Designing a helical minibinder against rat fatty acid binding protein 2

The chemical problem at this site is to cover greasy side chains while accommodating the charged and polar groups among them. On the target, rat fatty acid binding protein 2, a helical stretch mixes valine and leucine with lysine and histidine, and a nearby loop sets a phenylalanine between asparagine and arginine.

Target sequence: MAFDGTWKVDRNENYEKFMEKMGINVVKRKLGAHDNLKLTITQEGNKFTVKESSNFRNIDVVFELGVDFAYILGNCCHFTGTWTMEGNKLVGKFKRVDNGKELIAVREISGNELIQTYTYEGVEAKRIFKKE

Starting binder sequence: NKLLKRIREYIEDFLEFFREYFENFLEKIKELREEEEDEEEFRAKVYEMIKKFFKYFLLMFLIFIEEIEKLIEEEEKN

Computed backbone of the complex, before any changes:
Amino acid sequence: MAFDGTWKVDRNENYEKFMEKMGINVVKRKLGAHDNLKLTITQEGNKFTVKESSNFRNIDVVFELGVDFAYILGNCCHFTGTWTMEGNKLVGKFKRVDNGKELIAVREISGNELIQTYTYEGVEAKRIFKKE
Amino acid sequence: NKLLKRIREYIEDFLEFFREYFENFLEKIKELREEEEDEEEFRAKVYEMIKKFFKYFLLMFLIFIEEIEKLIEEEEKN
């Protein structure tokens, strides 16, 4: 499946500003931008298993397309929401539990790269991964 | 004192960051112990993990020092 594989973060765009908008303090933003994140993705039909591995934690995330689930972003921010497929893009629409604000996440494949785009409160950020 | 309070907050954030980093490192060693049955390979891999742990810690510490320096400079201008 197109998203299957292990993806290592290569570079970020505007990620510190995104984290700032999320309420993450400056020290954690600066250090968190260097977390060496890897995503190991396995798709079986509508079920995705995404193993998130970094210098700070390992989290196994399992979801089905169109089915609400809970997710904790960056060990700080609790969300509930749903991933769907829109064309060849994974589109996640989430609401933050403590304030109801919306997070949009998009994952798409471009050549040998997985591009993860976050939008939160008018701030757009990208984490670009390369396949291992 | 506002400066001292902010410095304390930065130190506390760094310490929490380090705790998560260290705990994750220990967890990865535990997983390696369960996965690797060959003692020589286990020790070799642990040695590499320890080197990487301290190299990355040095990077984190330098980033933290830079932020402390920026904080002090900002307070001097105010």

The 78-residue binder presents two helices to the site. The first runs from target V26 and V27, past L31, to the loop around target F56. The second also meets target K30 and H34. Every structure and outcome here is a computed prediction, untested by experiment. Each candidate is made from, and compared with, the best design so far, called the incumbent.

Candidate 1. F14V is expected to hurt. Binder F14, on the first helix, packs against target L31, and with valine the complex has no reliable predicted arrangement. The shorter side chain may leave a gap beside the leucine. Phenylalanine stays.

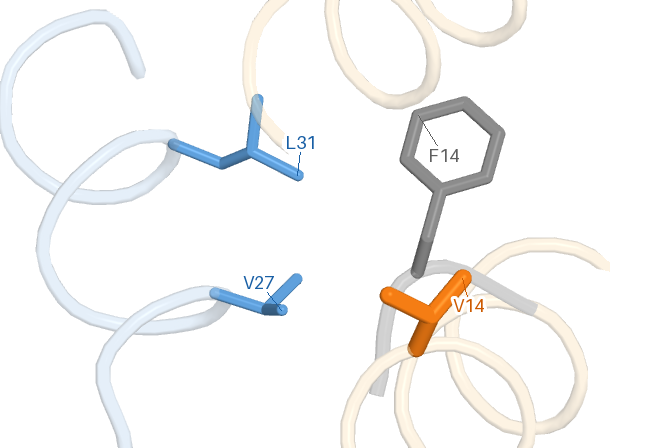
F14V beside target V27 and L31, with the old side chain gray, the new one orange and target residues blue. In every panel, a dashed line is a polar contact in that particular model; a bond that most other predictions lack is treated as absent in the text.

Candidate 2. With K28S, predicted affinity falls sharply. Binder K28, on the first helix, only grazes target S53, S54 and N58, yet the serine variant cannot be placed with confidence. Such light contacts do not explain so large a loss, though lysine's reach or charge may matter. The edit is dropped.

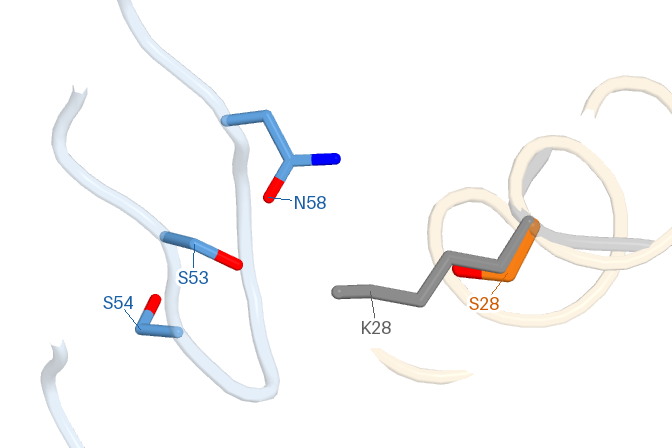
K28S near target S53, S54 and N58, with the variant laid onto the earlier design's pose.

Candidate 3. Y10F is computed to be unfavorable. Both rings lie against target V26 and V27 from the first helix, so the contacts offer no explanation. The edit removes only a hydroxyl, which may suit a position partly exposed to water. Tyrosine is retained.

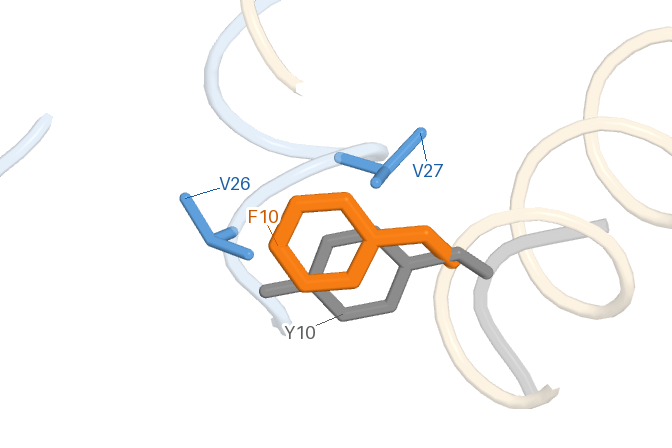
Y10F next to target V26 and V27.

Candidate 4. D13N is expected to hurt. Asparagine preserves this first-helix residue's hydrogen bond and packing with target N25 but loses contact with target V27. That loss may be responsible, as may removing a negative charge near target K28. The incumbent stands.

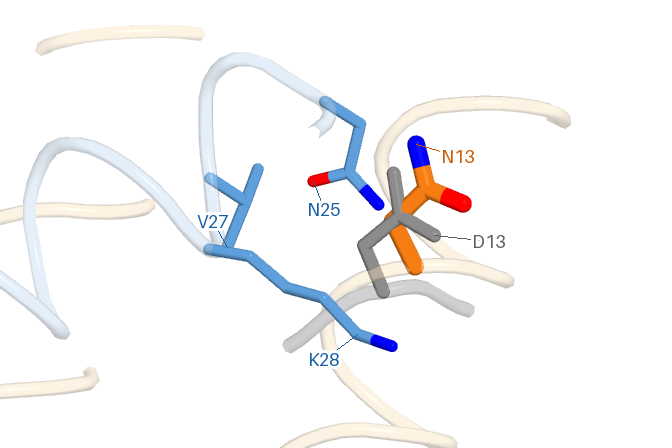
D13N with target N25, V27 and K28.

Candidate 5. Predicted affinity rises with Y21S. The tyrosine on the first helix packs against target N55 and F56, which serine only brushes. Binder Y56 also loses contact with target F56, and binder I63 with target K30. A gain despite less packing suggests that the ring crowded the loop. This design becomes the incumbent.

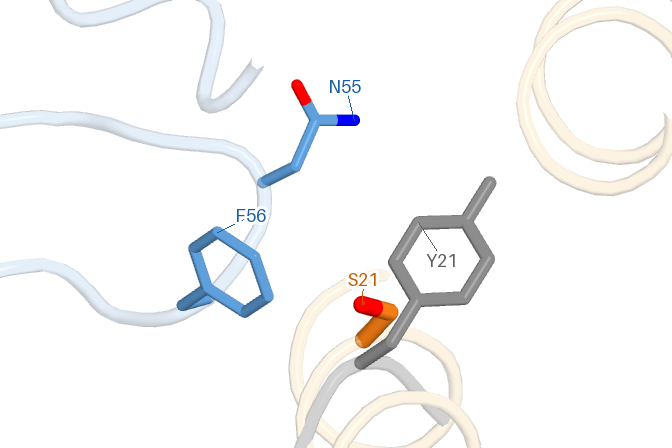
Y21S facing target N55 and F56.

Candidate 6. Y56W is computed to be favorable. On the second helix, tryptophan keeps tyrosine's hydrogen bond to the target H34 backbone and its packing on target N55, and adds target F56. Binder S21 now packs on that phenylalanine too, and binder F64 on target V27. The broader nonpolar cover plausibly outweighs losing binder E16's salt bridge to target K28 and binder E20's hydrogen bond to target N75. The edit is carried forward.

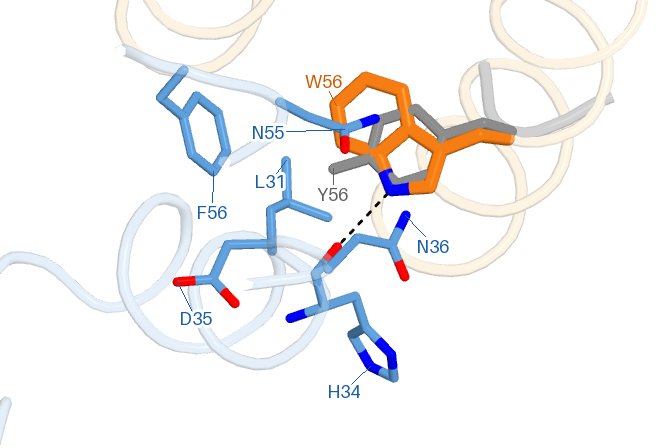
Y56W among target L31, H34, N55 and F56.

Candidate 7. E67S is expected to hurt. The glutamate on the second helix lies against target K30, whereas serine loses that contact and scarcely reaches target V27. A long acidic side chain probably complements the lysine better, even without a salt bridge. Glutamate stays.

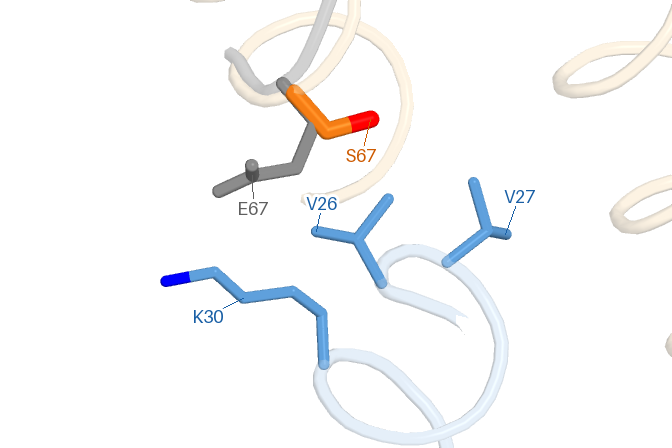
E67S near target V26, V27 and K30.

Candidate 8. E34R leaves predicted affinity about the same. Neither side chain at this first-helix position makes lasting contact with the target, which probably explains why a charge reversal is tolerated. The incumbent is unchanged.

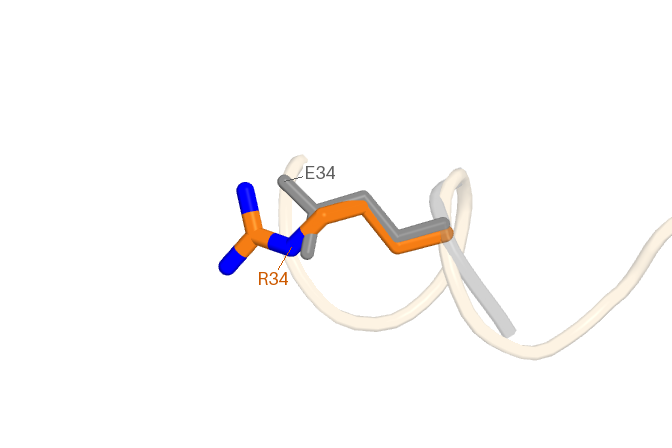
E34R, with no target residue close enough to be drawn.

Candidate 9. I63F is computed to be strongly unfavorable. Isoleucine on the second helix packs against target L31 and H34, while phenylalanine retains only H34. Binder F64 also loses target V27, although binder E20 regains its hydrogen bond to target N75. The ring may be too bulky for the helices to sit close together, and it is discarded.

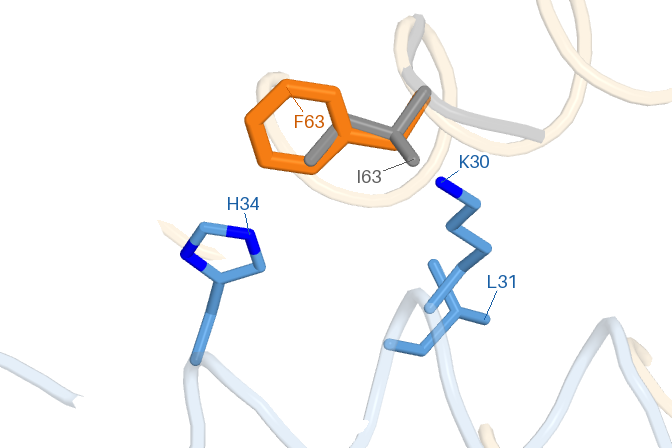
I63F against target K30, L31 and H34.

Candidate 10. Together, F17M, F61I and I63V are expected to help. Methionine on the first helix keeps target L31 and F56 and adds target K28. On the second, valine keeps target L31 and exchanges H34 for K30, while position 61 has no sustained target contact before or after. Binder D13 gains packing on target K28, and binder E16 recovers its salt bridge there. Binder E20 bonds to target N75 again, but binder N24 releases target N55 and binder W56 loses its backbone hydrogen bond. Slimmer side chains may let the surfaces settle together, though no single edit can be credited. All three enter the incumbent.

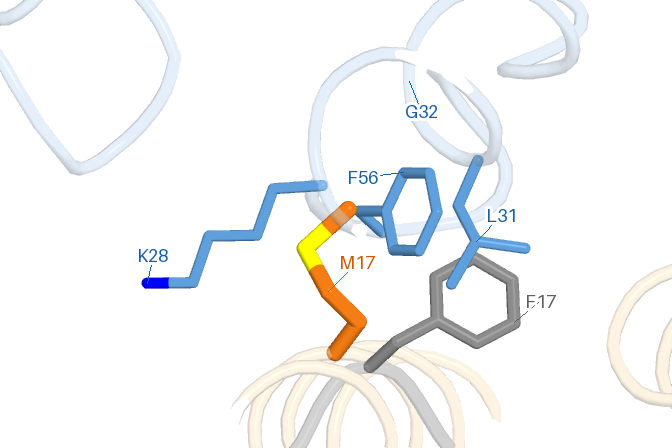
F17M among target K28, L31, G32 and F56.

Candidate 11. Combining M17Y, E20W and F64Y makes predicted affinity fall steeply. In the incumbent, binder M17 covers target K28, L31 and F56, binder E20 pairs with target R57 and N75, and binder F64 rests on target V27. The variant yields no dependable model of the complex. Added bulk or buried hydroxyls could be responsible, but the effects cannot be separated. None is kept.

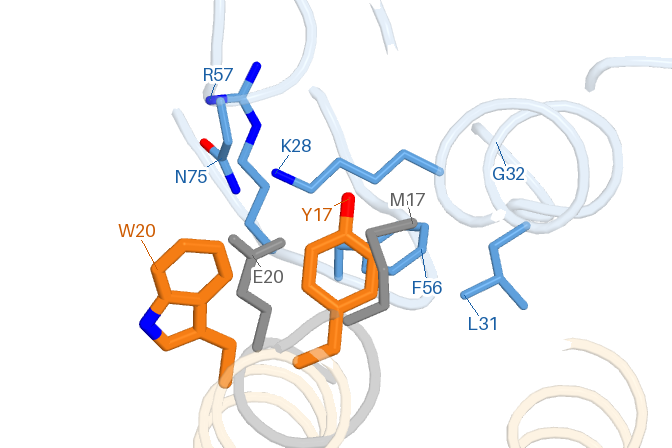
M17Y and E20W near target K28, L31, F56, R57 and N75.

Candidate 12. F14M, N24D and M60L are jointly expected to hurt badly. Beforehand, binder F14 lightly touches target V27 and L31, and binder M60 packs on L31. Binder N24 hydrogen-bonds to the backbone of target S54 and N58 and packs on F56 and R57. Afterward the binder's placement is uncertain, so either altered packing or the new charge could be at fault. The incumbent stands.

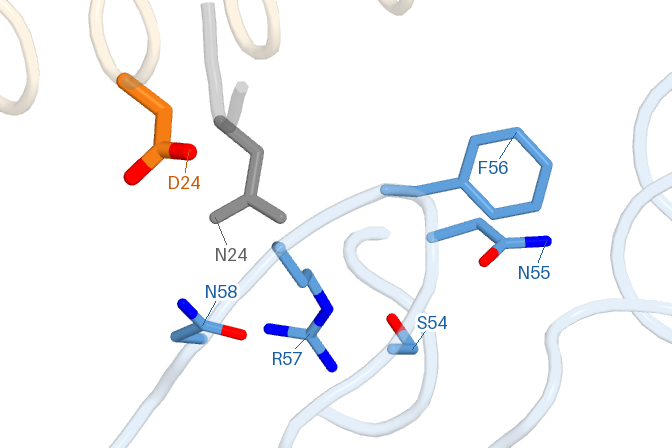
N24D beside the target segment from S54 to N58.

Candidate 13. E67F is computed to be highly unfavorable. The ring keeps glutamate's contact with target K30 and adds V26 and V27. Binder D13 loses target K28, and binder K70 moves away from the like-charged target K30. The extra packing and apparent relief of repulsion are not enough. Since serine also fares poorly here, the negative charge probably matters, and glutamate remains.

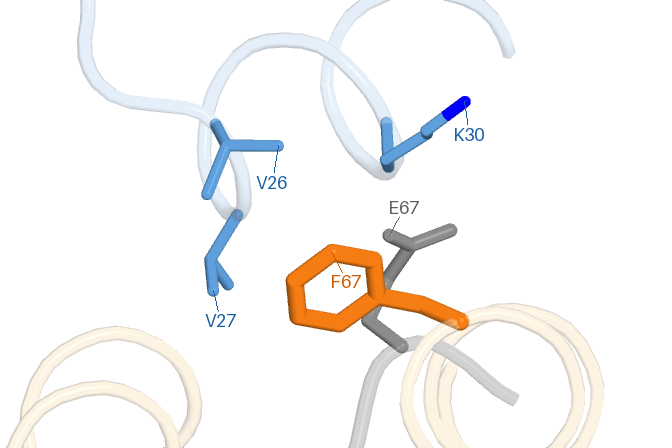
E67F against target V26, V27 and K30.

Candidate 14. With E20L, predicted affinity holds roughly level. Leucine gives up the first helix's salt bridge to target R57 and hydrogen bond to target N75, and only skims N55, F56 and N75. Binder E67 gains a salt bridge to target K30, while binder S21 loses a hydrogen bond to the target N55 backbone. At target H34, binder W56 trades packing for a backbone hydrogen bond and binder M60 replaces L59 as a contact. These shifts may cancel, and the edit is not adopted.

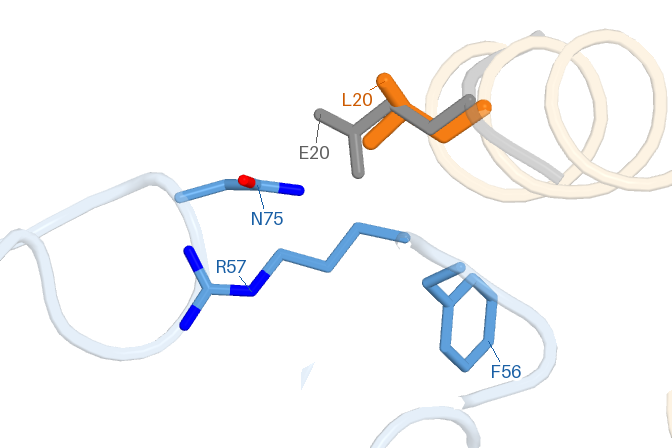
E20L near target F56, R57 and N75.

Candidate 15. N24D alone makes predicted affinity fall sharply. Aspartate keeps the packing on target F56 and R57 and the hydrogen bond to the N58 backbone, but loses the bond to the S54 backbone. Binder W56 and L59 also stop packing on target H34. Asparagine can donate a hydrogen bond to a backbone carbonyl and charged aspartate cannot, which likely explains the loss. This edit could by itself account for the decline in candidate 12. Asparagine stays.

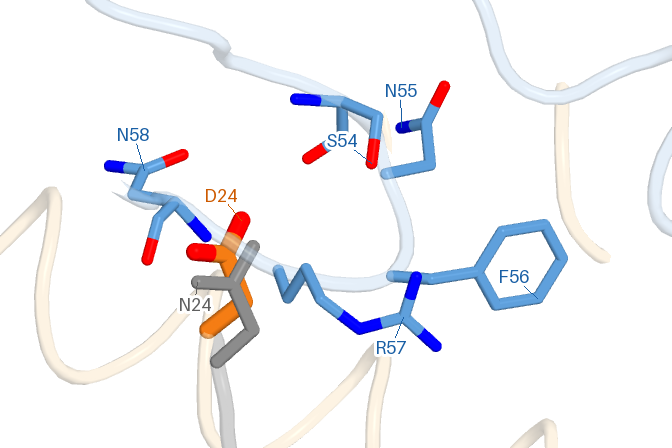
N24D with target S54, N55, F56, R57 and N58.

Candidate 16. The set N24I, K28H and W56R is expected to hurt severely. Binder N24 and K28 both hydrogen-bond to the target S54 backbone in the incumbent, and binder W56 covers target H34, N55 and F56. No convincing complex emerges for the variant. Disturbing both the polar and the aromatic hold on the loop is a likely cause, with each edit's share unknown. All are dropped.

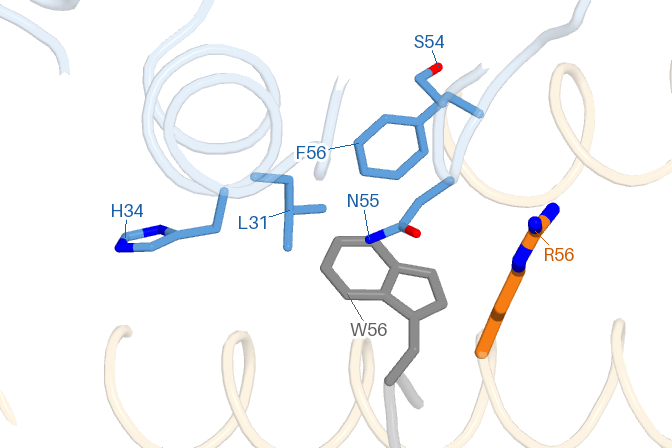
W56R among target L31, H34, S54, N55 and F56.

Candidate 17. Y10W, E20L and V63I together are computed to be about neutral. Tryptophan packs on target V26 and V27 as tyrosine does, and leucine again forfeits the bonds to target R57 and N75. Isoleucine keeps target K30 and L31 and adds H34, which binder L59 releases. Binder E67 gains a salt bridge to target K30. Gains and losses may offset one another, and the incumbent is retained.

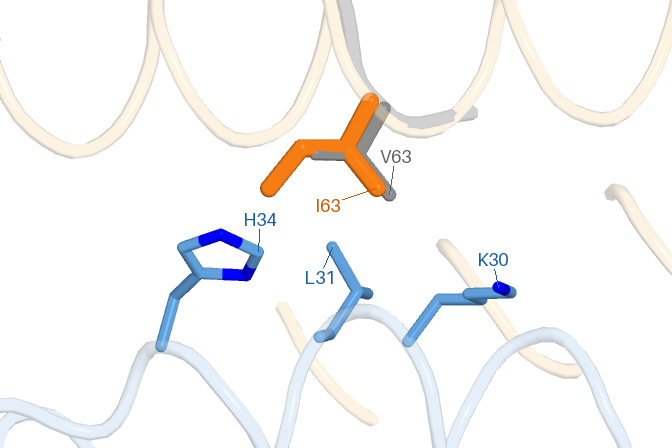
V63I beside target K30, L31 and H34.

The best design is candidate 10, which carries F17M, Y21S, Y56W, F61I and I63V. Its predicted affinity is far above that of the starting binder, and its interface is modelled with confidence.

Final binder sequence: NKLLKRIREYIEDFLEMFRESFENFLEKIKELREEEEDEEEFRAKVYEMIKKFFKWFLLMILVFIEEIEKLIEEEEKN

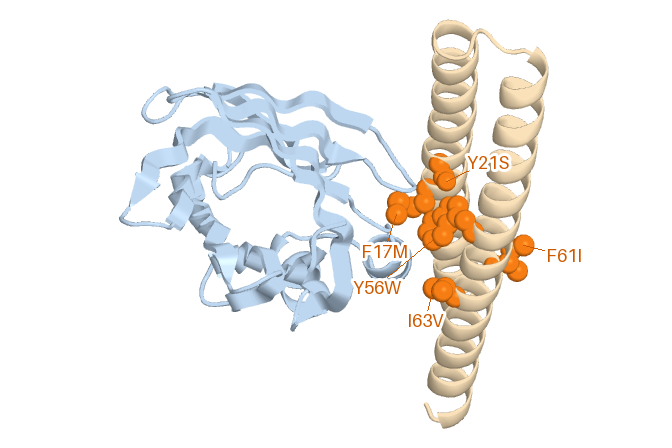
The whole final complex, with the target pale blue, the binder pale orange and the side chains that differ from the start as orange spheres.

Along the target's helical stretch, the predictions favor fitted nonpolar packing. Binder Y10 and F64 cover the valines, while M17, M60 and V63 surround target L31, with F14 close by. Position 63 accommodates valine or isoleucine, and position 14 prefers phenylalanine to valine. Acidic binder residues suit the lysines, with D13 and E16 beside target K28 and E67 beside target K30.

At the target's F56 loop, the predictions favor a small side chain at binder position 21, tryptophan at 56, a neutral amide at 24 to bond with the backbone, and lysine at 28. Binder E20's salt bridge appears replaceable, and position 34 tolerates either charge. The changes predicted to be most costly, and so the ones to avoid, are phenylalanine at 63 or 67, aspartate at 24, serine at 28, and combined edits that disturb several interface residues around target L31 and F56.